# Mutations in a nanobody designed against a Pseudoalteromonas peptidase

The target was a papain-like cysteine peptidase from Pseudoalteromonas.

Target sequence: MSDRLAVTELSPAAGEYDCVYSLGMDCRPRHIMKHLDLKSRRGPFDWIGGRSVAALIEALQSQCQHVLTKEHLEPYDTLCQEYKKYWDPVSQFLSTHDFALIDGDLEREYPAFRAKFDGISARFFTHIKHSKRVLFFLSVGMENHPDFEPESIAELVVLLPKLQRCLSALCAGEATLLVATFHEQLAQSVMPNIHCVIKHGFVGDTPWMEGAEYQLWESMLAGVCVPQDNTQNLFGSAFSHCDNSG

Starting nanobody, numbered sequentially along the chain: EVQLVESGGGVVQPGGSLRLSCAASGFKLRYYDLYWYRQAAGIERELIASITIDGDINYVDSVKGRFTISRDNSENTMYLQMNSLRAEDTGLYYCARAIRLLRADDPTPSRGKPYWGQGTLVTVSS

Folding the sequences together gives this model.
């Protein structure tokens, strides 16, 4: 069967980038970027969830120095299978994959977490500081949250341009922001260097990031690539993300 | 379990005083913005006083100079001292917490949903 009549619409962020990073606010951006082999390095927001764009801006402005401060941490979810989740109500970030559920001890584990997180953060800020074209992928508007409302459209139209300017100030060149949102009105907006795409909630027995959900998230990155030209050395293959075949 | 329990309400004559308490459990008050609301019969809940995580205090005009909000982080309790009470102060008084208001060039509302206490009744009558 030929797919010449099946037109895959390119992402509004399609193009070549020096690197691509997730900004959260859930694990889906990082998940799909890794599966498509687009993620060049681990970033500080891969496995922690900010609960607002405002919180993300504050984290970026402080180079994540105050994110998940030990004294602020509250147990969030005591019934997770593998990890103990911790909520920081001050920085407004949630740790989901950093602390052991069984036989865990925050006092014992926190120094190793902090050292690892600070290392990841320092590398992230250094890498983007020396990168000319960086794509940032952000998911906003969490599914229902018991403790707070997602940011409204009115709030996001103010905060997303501020976030984009904050990111551009941290990069050597152009920062591009791709935003997955439930809000059609936001996806229709025109904001320089910001592209919004529609996401859907998937509930019930649908496995996480499989089938239709995976295909939706994959489509958000159609045509996004990190160049893998290795014409001078055949010892290593180029990255497969910049495949020009359809 | 997160709880907020108000106490200290009662019947008082005009010009009298009451001190309301809001005892918190399951979380640390010091890391949240805190609020007092009141609700008279048939009226929407009205914000009357707030104290932020940084200690910034605000009152609505109708209670300024008469009410004082405070908190004791060591006792995990917030207070509302109400002086010079008037008949129009009658109502259910609720304490509430919400995540800190994050400001990004704009004094936008807090992202957190207020978590409410049960309320304590204040009746000002002769």
């Amino acid at each position: 069967m030929s797919d010449r009549l099946a037109v895959t619409e390119l992402s509004p962020a399609a193009g070549e980038y020096d690197c691509v990073y997730s900004l959260g606010m859930d694990c889906r951006p990082r998940h799909i970027m890794k599966h498509l082999d687009l993620k060049s390095r681990r970033g500080p927001f891969d496995w922690i969830g900010g609960r607002s764009v405002a919180a993300l801006i504050e984290a970026l402005q402080s180079q994540c120095q105050h994110v998940l401060t030990k004294e602020h941490l509250e147990p969030y979810d005591t019934l997770c299978q593998e990890y103990k989740k911790y909520w920081d109500p001050v920085s407004q970030f949630l740790s989901t994959h950093d602390f052991a559920l069984i036989d865990g001890d925050l006092e014992r584990e926190y120094p190793a977490f902090r050292a690892k997180f600070d290392g990841i953060s320092a590398r992230f800020f250094t890498h983007i500081k020396h990168s000319k074209r960086v794509l940032f992928f952000l998911s906003v508007g969490m599914e229902n949250h018991p403790d707070f409302e997602p940011e409204s459209i009115a709030e996001l139209v103010v905060l997303l341009p501020k976030l984009q300017r904050c990111l551009s100030a941290l990069c050597a060149g152009e920062a591009t922001l791709l935003v997955a949102t439930f809000h059609e009105q936001l996806a229709q907006s025109v904001m320089p260097n910001i592209h919004c795409v529609i996401k859907h909630g998937f509930v019930g027995d649908t496995p996480w990031m499989e089938g239709a959900e995976y295909q939706l998230w994959e489509s958000m990155l159609a045509g996004v690539c990190v160049p893998q030209d290795n014409t001078q050395n055949l010892f290593g293959s180029a990255f497969s993300h910049c495949d020009n075949s359809g | 379990e997160v709880q907020l329990v108000e106490s200290g309400g009662g019947v008082v004559q005009p010009g009298g005083s009451l001190r309301l308490s809001c005892a918190a459990s399951g979380f640390k008050l010091r890391y949240y913005d805190l609020y007092w609301y009141r609700q008279a019969a048939g009226i929407e809940r009205e914000l009357i006083a707030s104290i932020t995580i940084d200690g910034d205090i605000n009152y609505v005009d109708s209670v300024k100079g008469r009410f004082t909000i405070s908190r004791d982080n060591s006792e995990n309790t917030m207070y509302l001292q109400m002086n010079s009470l008037r008949a129009e102060d009658t109502g259910l008084y609720y304490c509430a917490r919400a995540i800190r208001l994050l400001r990004a060039d704009d004094p936008t509302p807090s992202r957190g949903k207020p978590y409410w206490g049960q309320g304590t009744l204040v009746t000002v009558s002769s």

All structures and changes in binding described here came from computation, not from experiment.

## Ile99Ala

Replacing Ile99 in the nanobody's CDR3 with alanine was predicted to diminish binding sharply. Isoleucine had rested against target Gln92 and Phe148, whereas the variant could not be placed reliably. A methyl group was probably too small to cover that surface.

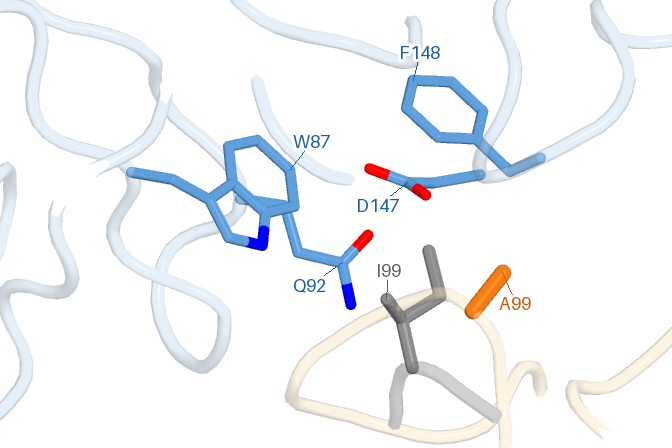
Ile99Ala overlaid on the earlier pose, with the old side chain gray, the new one orange, and target Trp87, Gln92, Asp147 and Phe148 blue. Here and below, any dashes link polar atoms that lie close in one sampled model; the discussion ignores those that don't recur across predictions.

## Arg111Leu

Predicted binding was essentially unchanged by Arg111Leu in CDR3. Arginine had contacted target Ser52 and Glu151, with a salt bridge to Glu155 and a backbone hydrogen bond to Glu149. Leucine only grazed Glu149. New contacts from binder Ile99 to target Asp147 and binder Lys113 to target Pro146 may have compensated. The starting design remained the current lead.

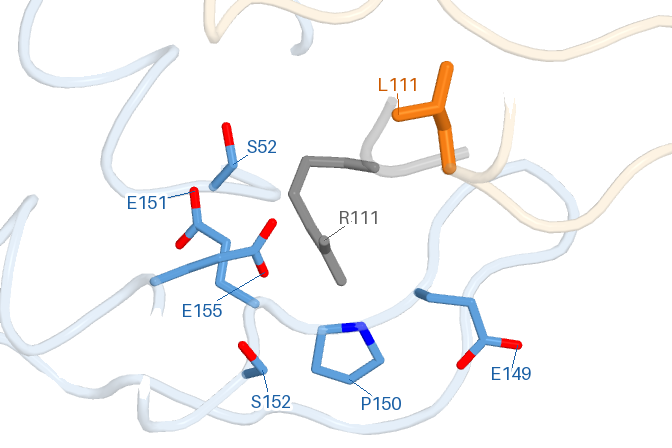
Arg111Leu with target Ser52, Glu149, Glu151 and Glu155.

## Lys28Asn

The CDR1 mutation Lys28Asn was predicted to be tolerated without benefit and was not kept. Lysine had only brushed target Glu71 and Glu74, and asparagine brushed Glu74, suggesting that the positive charge contributed little here.

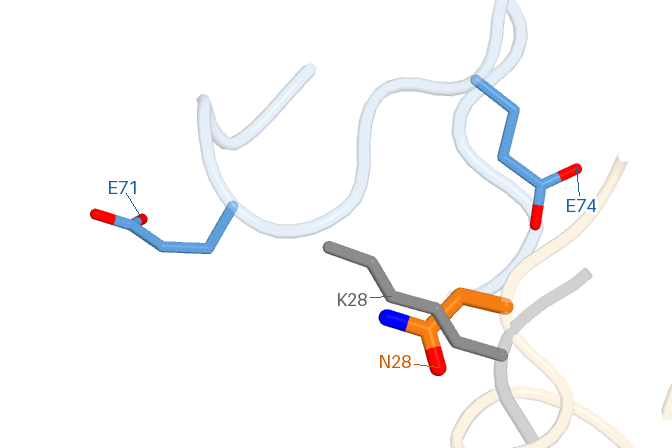
Lys28Asn with target Glu71 and Glu74.

## Ile99Leu

The Ile99Leu variant was predicted to bind more tightly and became the current lead. Leucine kept the contacts with target Gln92 and Phe148 and also reached Trp87, Pro89 and Asp147, while binder Arg100 settled against target Val90. Leucine branches farther from the backbone than isoleucine, a shape that apparently suited this partly aromatic patch.

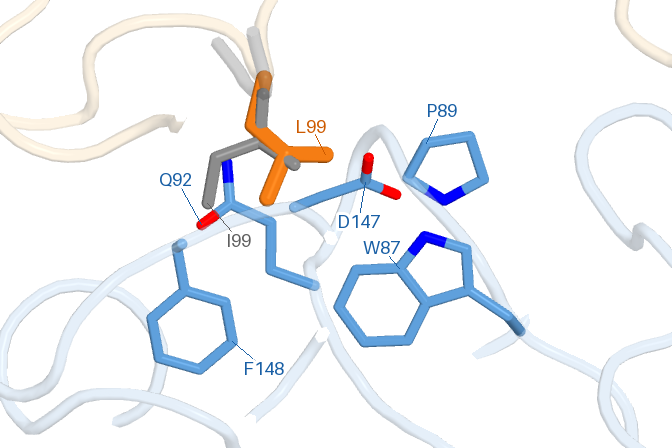
Ile99Leu with target Trp87, Pro89, Gln92, Asp147 and Phe148.

## Lys113Arg

Lys113Arg, in CDR3, gave a poorer predicted binder than the current lead. Lysine had lain along target Asp147, Phe148 and Glu149, hydrogen bonding to the backbones of His145 and Asp147. Arginine kept the His145 bond but otherwise engaged only Pro146.

Elsewhere, binder Arg100 lost its salt bridge to target Glu58 and its hydrogen bond to Val90, and binder Tyr31 lost its packing against target Glu71, although binder Arg103 reached target Glu155. Because charge was conserved, the bulkier guanidinium group may have shifted the loop.

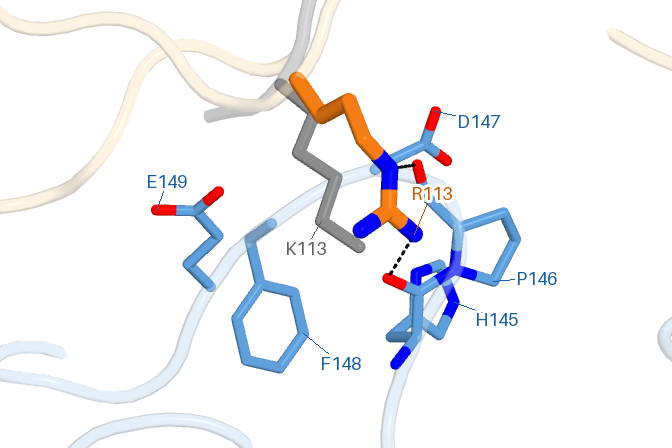
Lys113Arg with the target segment from His145 to Glu149.

## Leu102Tyr

Tyrosine in place of CDR3 Leu102 reduced predicted binding. Both side chains contacted target Ala54, Ala55 and Gln92, and tyrosine added a hydrogen bond to the Val90 backbone. However, binder Arg100 lost its salt bridge to target Glu58, along with its hydrogen bond and packing at Val90. The larger, more polar residue seemed a worse fit beside these helical alanines, and leucine was retained.

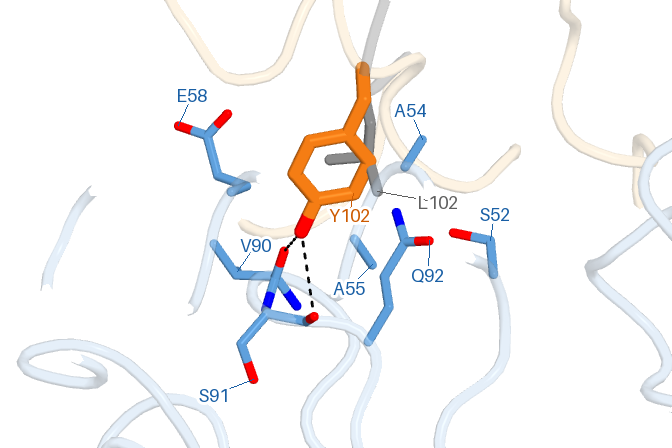
Leu102Tyr with target Ala54, Ala55, Glu58, Val90 and Gln92.

## Leu99Asn

Leu99Asn was predicted to be highly damaging. Leucine had spanned the target patch around Trp87, Pro89 and Phe148, but no dependable binding arrangement emerged with asparagine. The two residues are similar in shape, so the polar amide was the likely problem.

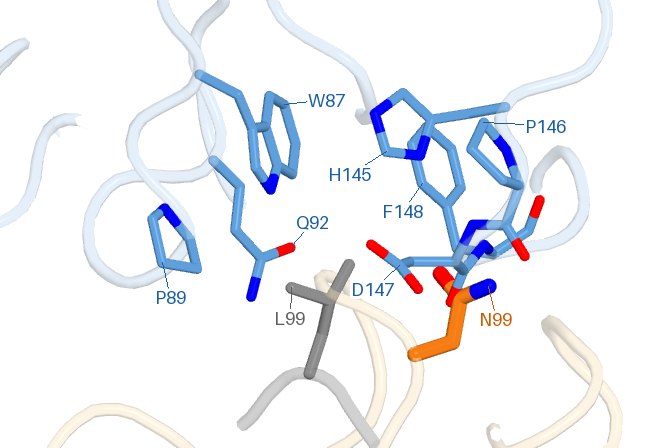
Leu99Asn overlaid on the earlier pose, with target Trp87, Pro89, Gln92, Asp147 and Phe148.

## Lys113Phe

With Lys113Phe, the nanobody was predicted to bind far more weakly. Its position on the target became uncertain, leaving no new contacts to compare. A rigid, uncharged ring was presumably a poor substitute for a flexible, positive side chain beside target Asp147 and Glu149.

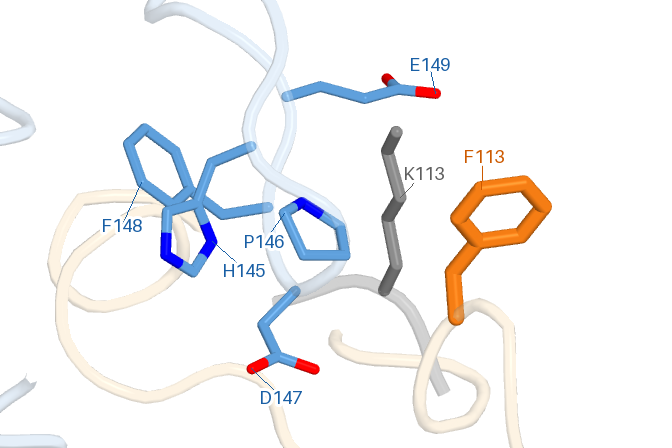
Lys113Phe overlaid on the earlier pose, with target His145 through Glu149.

## Leu99Gly

Predicted binding was greatly reduced by Leu99Gly. The mutation removed the side chain that had met target Trp87, Pro89, Gln92, Asp147 and Phe148, and no trustworthy complex was obtained. As with alanine and asparagine, the result pointed to a need for hydrophobic bulk, although added flexibility may also have mattered.

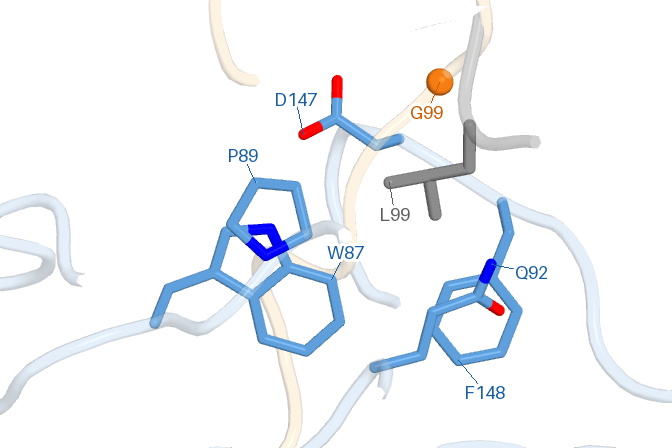
Leu99Gly overlaid on the earlier pose, with target Trp87, Pro89, Gln92, Asp147 and Phe148.

## Arg97Lys

The CDR3 mutation Arg97Lys left predicted binding about the same. Arginine had formed a salt bridge with target Asp147, whereas lysine made no lasting contact, and binder Leu99 also lost touch with that aspartate. These interactions appeared dispensable in this setting. The current lead still carried only Ile99Leu.

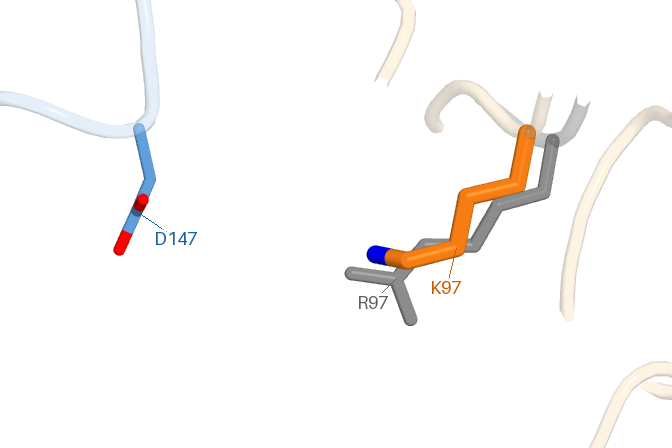
Arg97Lys with target Asp147.

## Gly112Tyr

Gly112Tyr, in CDR3, was predicted to boost binding greatly and joined Ile99Leu in the current lead. Direct contacts did not explain the gain: glycine had skimmed target Asp147 and Phe148, and tyrosine added only a slight touch on Gln92.

Farther along the loop, binder Ala104 gained contacts with target Ala54 and Ile57 and a backbone hydrogen bond to Lys162. Replacing a flexible glycine with a bulky residue may have steadied CDR3 in a shape that brought Ala104 against the target's helices.

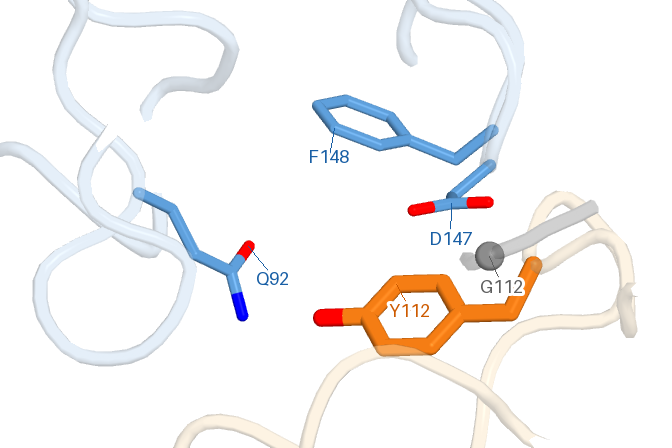
Gly112Tyr with target Gln92, Asp147 and Phe148.

## Leu102Gln

The Leu102Gln variant was predicted to bind more weakly than the current lead. Like tyrosine at this position, glutamine preserved the contacts with target Ala54, Ala55 and Gln92 and added a hydrogen bond to the Val90 backbone. This time nothing was lost elsewhere. Both results suggested that the extra bond did not repay the cost of putting a polar group against a nonpolar surface.

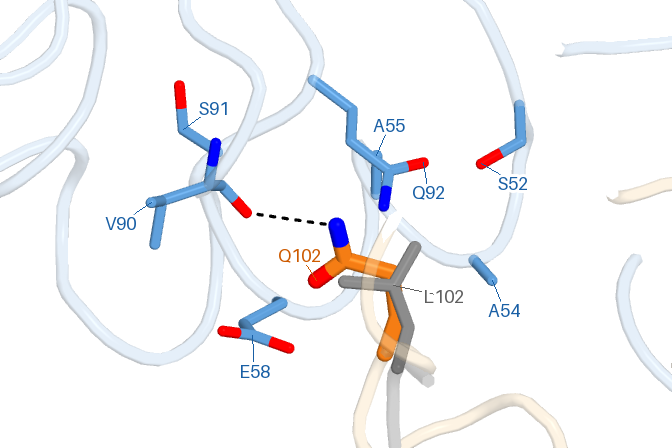
Leu102Gln with target Ala54, Ala55, Val90 and Gln92.

## Arg111Met

Arg111Met was predicted to diminish binding and was not kept. In the current lead, arginine formed salt bridges with target Glu151 and Glu155. Methionine still lay against these residues and kept the backbone hydrogen bond to Glu149, but could not pair with their charges.

Leucine had been tolerated here in the starting design, where arginine lacked the bridge to target Glu151 and other contacts formed on its removal. The value of the charge therefore probably depended on how the loop was seated.

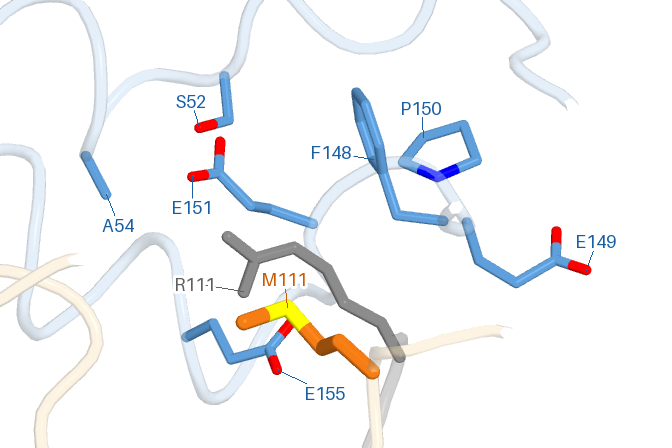
Arg111Met with target Glu149, Glu151 and Glu155.

## Ser110Met

Changing CDR3 Ser110 to methionine produced a poorer predicted binder. Serine had lightly touched target Glu155, and methionine found no stable partner. Binder Ala104 lost its contacts with target Ala54 and Ile57, while a hydrogen bond to the target's Glu71 backbone passed from binder Lys28 to Tyr31.

Binder Asp105 gained a salt bridge to target Lys162, and binder Thr108 reached target Glu155. These gains apparently did not make up for the disturbance around Ala104.

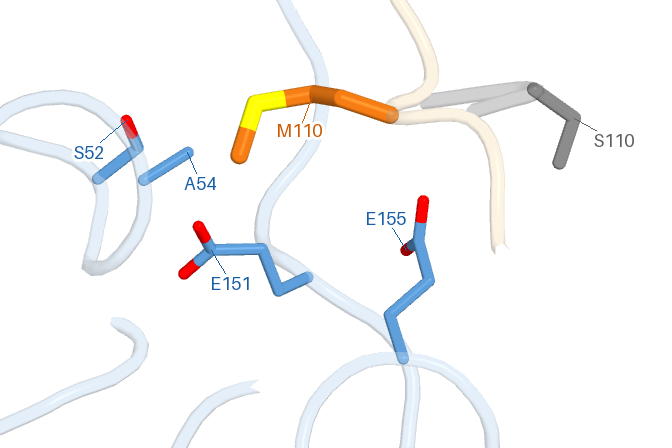
Ser110Met, with the earlier binder overlaid on the new pose beside target Ser52, Ala54, Glu151 and Glu155.

## Ile99Leu with Gly112Tyr

The best design overall carried Ile99Leu and Gly112Tyr. It was predicted to bind much more tightly than the starting nanobody, with moderate confidence in the modelled interface.

Final sequence: EVQLVESGGGVVQPGGSLRLSCAASGFKLRYYDLYWYRQAAGIERELIASITIDGDINYVDSVKGRFTISRDNSENTMYLQMNSLRAEDTGLYYCARALRLLRADDPTPSRYKPYWGQGTLVTVSS

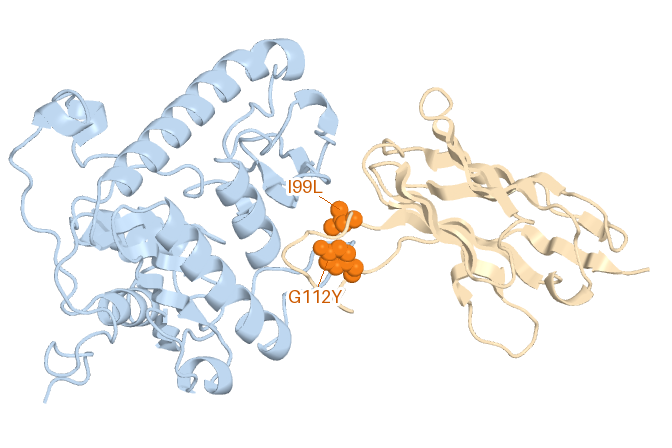
The final complex, with the target pale blue, the nanobody pale orange, and its Leu99 and Tyr112 side chains as orange spheres.

## What the predictions favored

CDR3 carried most of the modelled interface, supported by binder Tyr31, Tyr32 and Ile53 around target Glu71, His72, Glu74, Pro89 and Val90. The predictions favored leucine at binder position 99, against target Trp87, Pro89 and Phe148, and at position 102, against target Ala54 and Ala55. Small or polar residues at 99 were strongly disfavored, and tyrosine or glutamine at 102 reduced predicted binding despite an added hydrogen bond.

Along the target's acidic stretch from Asp147 to Glu155, the predictions favored lysine over arginine or phenylalanine at binder position 113, and arginine over methionine at 111 in the final loop. Binder Lys28 and Arg97 each tolerated the substitution tried.

Tyrosine was much preferred to glycine at binder position 112, and serine to methionine at 110, both perhaps through loop shape. The predictions also argued against pulling binder Arg100 from target Glu58 and Val90, or binder Ala104 from target Ala54 and Ile57, although neither binder residue was mutated directly.